A nanobody against ribosomal protein bL25

The starting design is a 118-residue nanobody (VHH), modelled against one face of the clostridial large ribosomal subunit protein bL25, or possibly a single domain of it. All structures and binding effects described here come from computer prediction, not from experiments.

Target: MNSINEKLKEGFIMESIAFNISERNEKGKKVRRNGEIPCIVYGEDIHKSTSAKMSKRDVNELLTYPKSSMFSLNLNGKVENCVVKELQKDNFGKVIHIDFQNVRKDEKIKLKIPVTFLGEGMLESKQLLLETFLNEIELHGEVDKLPAEIECDASNLEYGNKICAKDLTLPEGIELGVDEDLVIAKVEGNVTVTEDEEEEK

Starting nanobody: QVQLVESGGGLVQPGGSLRLSCAASGFTFHIAIFNWYRQVPGQGLEWVTSIDKYGDTQYADSVKGRFTVSRDNPKSTVSLQMNSLKPEDTGVYYCMAVIQRRFPELHWGQGTQVTVSS

Computed backbone of the complex, before any changes:
Amino acid sequence: MNSINEKLKEGFIMESIAFNISERNEKGKKVRRNGEIPCIVYGEDIHKSTSAKMSKRDVNELLTYPKSSMFSLNLNGKVENCVVKELQKDNFGKVIHIDFQNVRKDEKIKLKIPVTFLGEGMLESKQLLLETFLNEIELHGEVDKLPAEIECDASNLEYGNKICAKDLTLPEGIELGVDEDLVIAKVEGNVTVTEDEEEEK
Amino acid sequence: QVQLVESGGGLVQPGGSLRLSCAASGFTFHIAIFNWYRQVPGQGLEWVTSIDKYGDTQYADSVKGRFTVSRDNPKSTVSLQMNSLKPEDTGVYYCMAVIQRRFPELHWGQGTQVTVSS
């Protein structure tokens, strides 16, 4: 949310999501003790990686962007175009480590993309409940084409209806990274009364 | 159009100082990251320093304590103050901007010659 508001304040165009990072020799625990966040930058060869670190301020800014965002990482003058492959958080939700994956513009990758369900208020007005099993789904496609989120409208579903991965509307060129029959949500009855409060029909 | 123009190079004696300037246009200056590089005769391109959008800096070990990079966002200018210059600092100095629109963009200036010689 903060990133969207900042983009609007800057004249409705966001032009840079680039960060300076530093190489490190120290282990992640020492990096965090010094007030920074350890990270790993994986190149095209997954067996080749660079241990790095970045400031908490930069990590906080990074967290304001969609999970499918690309970032330019400036490592002592060597610029890598990357996505966040993995974020590790502690029990309090603080980021403790970041995995970056170098990507080319036309490279296909797999990335977990949030699913947002719309119309839950409509279901509740019908005394129905949308039980969600997943709030993210793995998608496969070119980095440029991966969406920030998938919206799924549940407003017209009825008791017992299911939403499967195949029911999601995907952008052109984007494929499911999971079984198409995977159930991600189901419409159930809303249990809202006790026996003492139950009303006659 | 994105444009970077370096200036301020020249001939200086060992121990002297120079201030390079990089004038930028055609993009949103205050959110970009800038690098300085140098091309030393007989060697490849060498990274010298970086400055991020918050004004935080990084330096190559060979120039730490002698060089200072700064940015003037209202004037869209990055400067490199070079003190205690040595003959090995001789080379063509390039300013480079890193911006990320939909795609990463690296934009280079034409370079300015710095010669440290008696």

Residues are numbered sequentially along each chain, not by an antibody scheme. The nanobody's CDR1 lies against the target stretch from E15 to N20, and its N35 and S50 hydrogen bond to target N74. Framework residues Y37 and W47 rest on the target's N76–G77 loop. CDR2 meets a charged target helix bearing R57, D58 and E61, while CDR3 reaches across target S16, S72, V79 and N81 to K105 and D144. Each trial mutates the template, the best design so far, and is compared with it.

What happens with N35F + D56E, in CDR1 and CDR2? The pair is predicted to weaken binding greatly. In the template, binder N35 hydrogen bonds to target N74, and binder D56 forms a salt bridge with target R57. Phenylalanine cannot make that hydrogen bond, while glutamate keeps the charge but extends its reach. The variant has no reliable placement on the target, and this trial cannot apportion the blame.

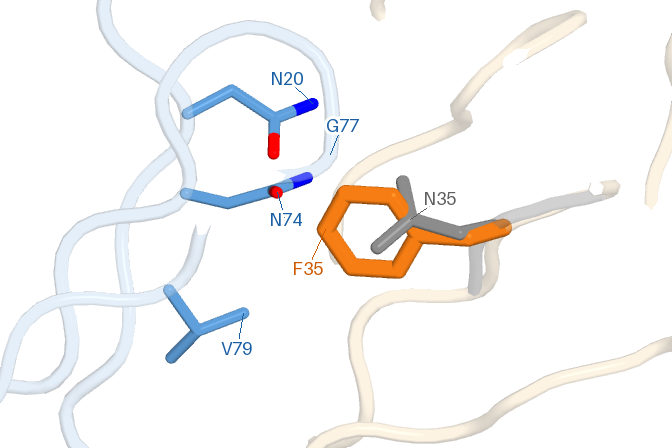
N35F overlaid on the template's pose near target N20, N74, G77 and V79, with the old side chain gray, the new one orange and target residues blue. Dashes in these pictures mark polar contacts in a single prediction; the description keeps to bonds found in a majority of the models.

How does Q100F fare in CDR3? It brings a large predicted loss. Binder Q100 lies against target S16 and I17, pairs its backbone with that of S16, and hydrogen bonds to S72. With phenylalanine the model finds no dependable pose, perhaps because a rigid ring is too bulky for this spot.

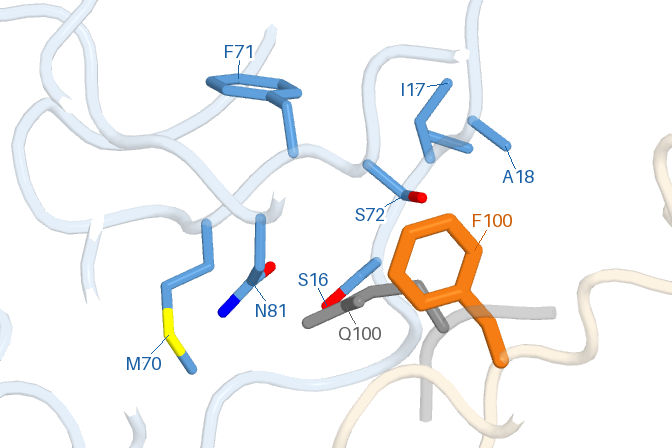
Q100F with target S16, I17, A18 and S72.

What does D52Y do in CDR2? It is predicted to weaken binding sharply. Binder D52 sits near target D58, so removing its negative charge might seem helpful, yet the variant's pose becomes uncertain. Tyrosine may be too large, or the aspartate may help shape its own loop.

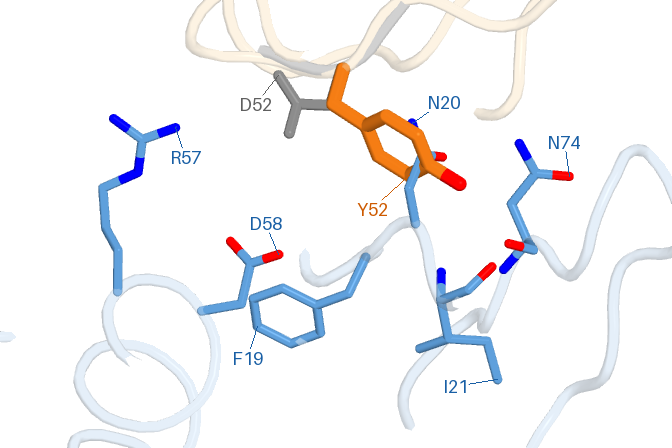
D52Y overlaid on the template's pose near target N20, R57 and D58.

What about N35T in CDR1? The predicted loss is large. Threonine can form hydrogen bonds, but it is shorter than asparagine and branches near the backbone, so it may not reproduce the bond to target N74. No trustworthy pose emerges, and this time the mutation at binder position 35 acts alone.

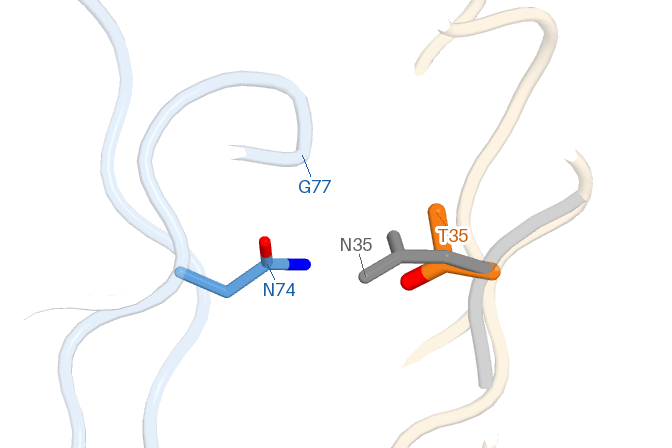
N35T overlaid on the template's pose beside target N74 and G77.

How does N35V + R101Y, in CDR1 and CDR3, compare? It is predicted to weaken binding heavily. Valine has no polar group to offer target N74, while binder R101 has no consistent target contact to lose. The variant cannot be placed with confidence. Position 35 is the likelier cause given N35T, but the tyrosine's own effect is unknown.

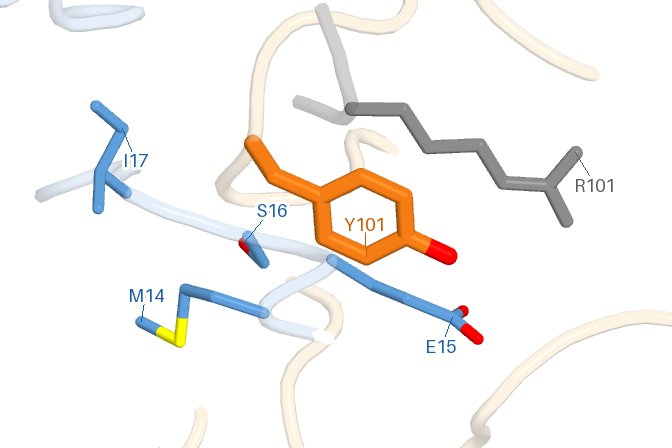
R101Y overlaid on the template's pose near target M14, E15, S16 and I17.

What follows from N35S in CDR1? The result is a large predicted loss, with no settled pose. Serine is small and polar, so neither bulk nor greasiness explains every replacement tried here. The simplest inference is that target N74 needs the reach and geometry of the asparagine amide.

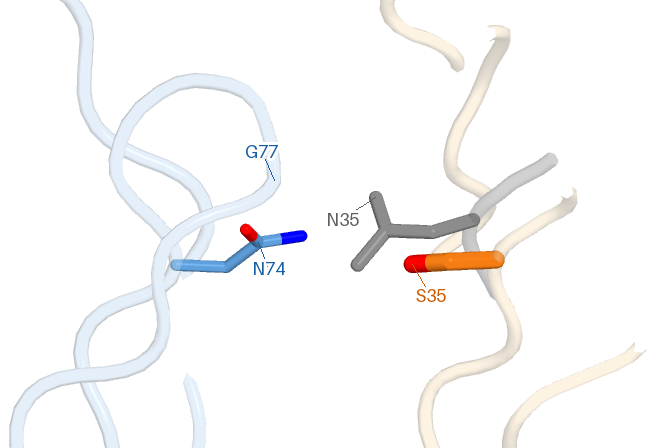
N35S beside target N74 and G77.

What is the effect of V98R in CDR3? It is predicted to weaken binding, though less severely than the preceding mutations. Binder V98 makes a hydrophobic contact with target V79. A long, charged arginine is probably a poor partner for that patch, but the variant's pose is too uncertain to confirm this.

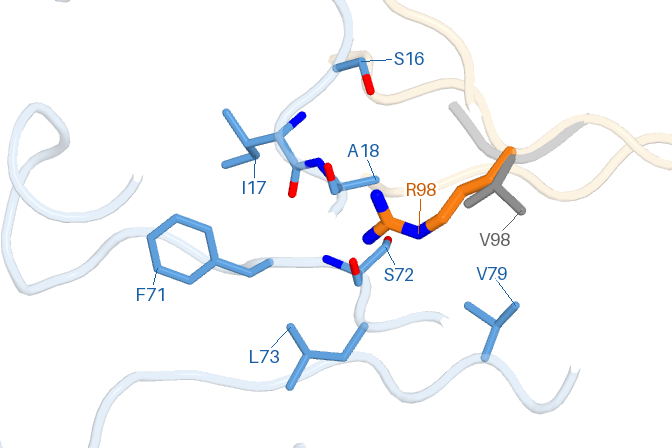
V98R overlaid on the template's pose near target A18, S72 and V79.

Where does I33Y in CDR1 lead? It gives a large predicted loss. Binder I33 nestles against the target strand at A18, F19 and N20. The tyrosine variant finds no convincing placement, which suggests that this space cannot take a large ring with a polar tip.

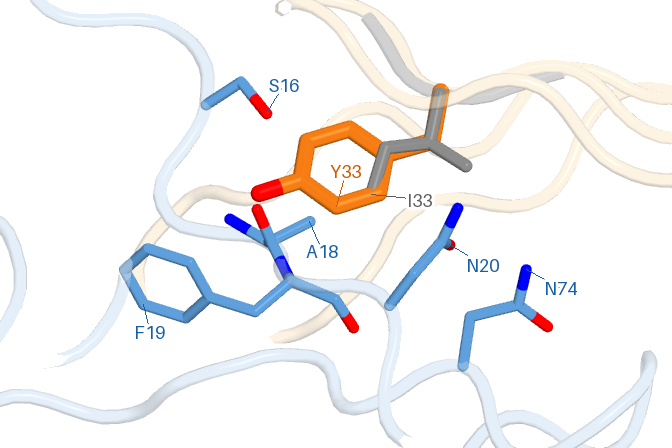
I33Y overlaid on the template's pose near target A18, F19, N20 and N74.

What comes of K53R + R102K, in CDR2 and CDR3? The pair is predicted to strengthen binding and becomes the template. Binder R53 keeps the salt bridge that lysine made with target E61 and also leans on target I17. Binder R102 only grazed target M70 and D144, whereas K102 settles against D144. Both mutations keep a positive charge near an acidic residue, and either or both could supply the gain.

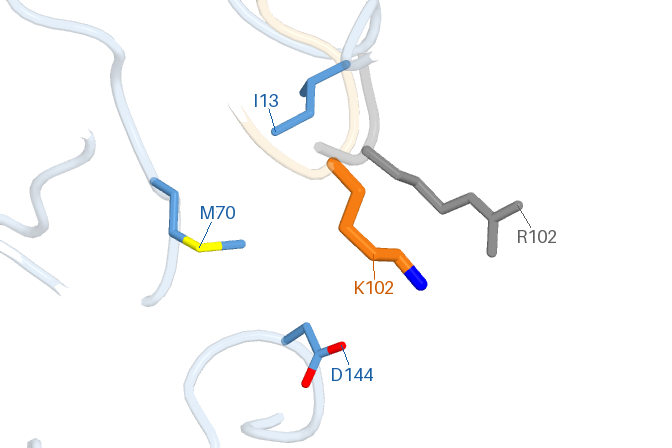
R102K near target I13, M70 and D144, with the two binders overlaid.

How does Q100A in CDR3 perform? It yields a predicted gain and is carried forward. In the current template, binder Q100 touches target S16 and F71 and hydrogen bonds to S16, M70 and S72. Alanine gives up those bonds and rests on target S16, I17 and A18. Elsewhere, binder D52 gains a salt bridge with target R57, and binder R53 a hydrogen bond to the backbone of target A18. A smaller side chain may let the whole nanobody seat better, outweighing the bonds lost.

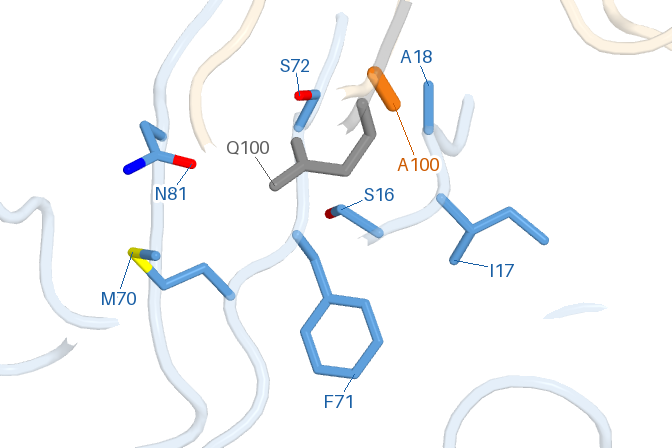
Q100A with target S16, I17, A18, M70, F71 and S72.

What do Y54R + L106P do in CDR2 and CDR3? Together they are predicted to weaken binding greatly. Binder Y54 lies against target R57 and hydrogen bonds to E61. Arginine forms salt bridges with target D58 and E61, but puts its positive charge beside R57. Proline loses the contact of binder L106 with target V79 and may distort the loop. The bridge from binder D52 to target R57 also disappears, as does the contact of binder P104 with target N81. Neither mutation can be singled out, but new salt bridges evidently do not guarantee a gain.

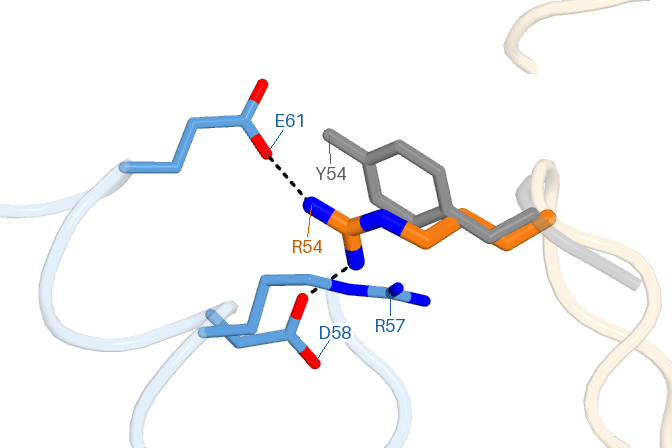
Y54R with target R57, D58 and E61.

How does M96L fare at the base of CDR3? The predicted loss is large, and the pose becomes unreliable. Binder M96 only brushes target V79, so its contacts do not explain the result. The flexible methionine may support the nanobody's own structure in a way that branched leucine cannot.

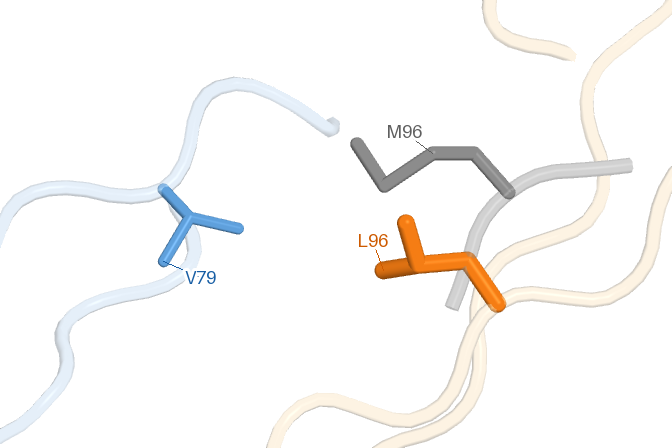
M96L beside target V79.

What happens with A100K in CDR3? It is predicted to weaken binding severely. Binder A100 fits against target S16, I17 and A18, and with lysine no credible pose remains. Since alanine outperforms glutamine, and both phenylalanine and lysine do badly, limited room is a plausible common explanation.

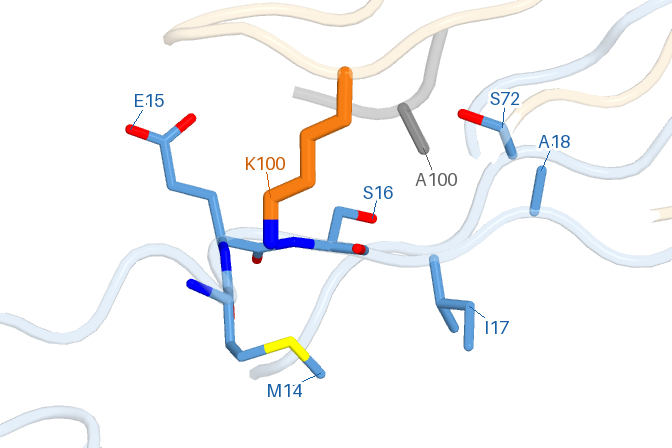
A100K overlaid on the template's pose near target S16, I17, A18 and S72.

What does P104A change in CDR3? It is predicted to strengthen binding, and it joins the template. Binder P104 lies against target S72, V79 and N81, while alanine trades that packing for a hydrogen bond from its backbone to N81. Proline lacks a backbone NH and restricts the chain, so replacing it may supply the donor or let the loop adjust.

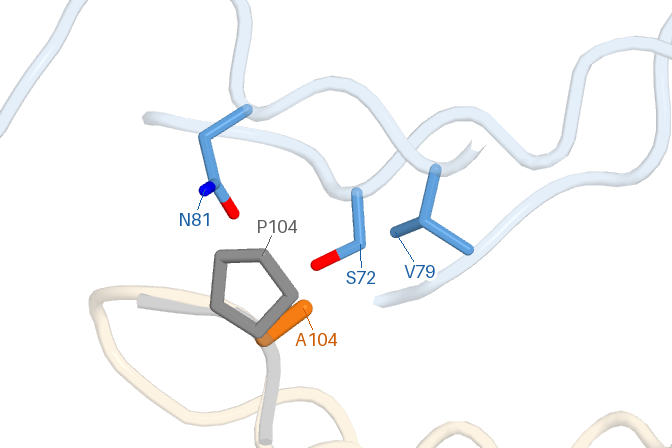
P104A with target S72, V79 and N81.

What is the result of I33L in CDR1? Predicted binding is essentially unchanged, and the template keeps isoleucine. Binder I33 now touches target A18, F19, N20 and N74. Leucine retains these contacts except the one with F19, and binder D52 loses touch with target N20. Set beside I33Y, this suggests that size and aliphatic character matter more than exact branching.

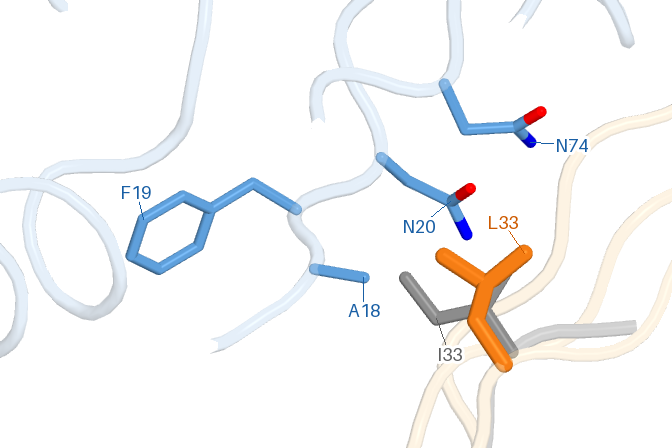
I33L with target A18, F19, N20 and N74.

The best design overall carries K53R + Q100A + P104A + R102K. It shows a large predicted gain over the start, and its interface is modelled with confidence.

Final nanobody: QVQLVESGGGLVQPGGSLRLSCAASGFTFHIAIFNWYRQVPGQGLEWVTSIDRYGDTQYADSVKGRFTVSRDNPKSTVSLQMNSLKPEDTGVYYCMAVIARKFAELHWGQGTQVTVSS

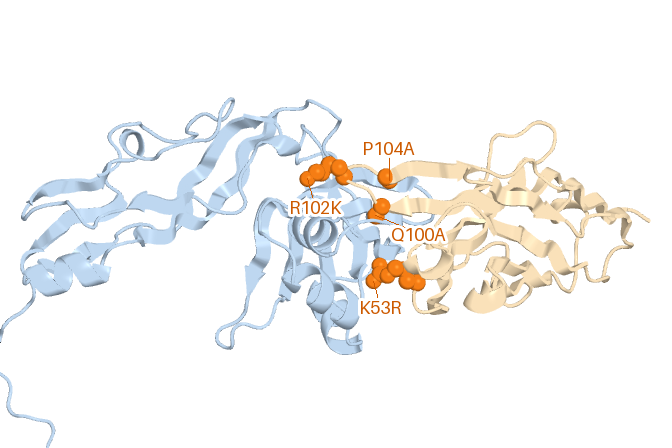
The whole final complex, with the target pale blue, the binder pale orange and the side chains that differ from the start as orange spheres.

Against the target's strands, the predictions favor a close fit with modest side chains. The binder does best with asparagine at 35 for target N74, isoleucine or leucine at 33 for A18 and N20, and alanine at 100 for S16 to A18. Valine at 98 covers target V79 alongside L106, and alanine at 104 allows a backbone hydrogen bond to target N81. Binder Y37 and W47 on the N76–G77 loop, S50 at N74, Q58 at N20 to S22 and F103 near K105 also carry the modelled interface, though none is varied here.

At the charged helix, the favored design sets binder D52 and D56 against target R57, and R53 and Y54 against target E61, while binder K102 meets target D144 farther away. The support for R53 and K102 applies to the pair.

The predictions argue against aromatic rings at binder positions 33, 52 and 100, long charged side chains at 98 and 100, even small polar substitutes for N35, leucine in place of M96, and the combination Y54R + L106P.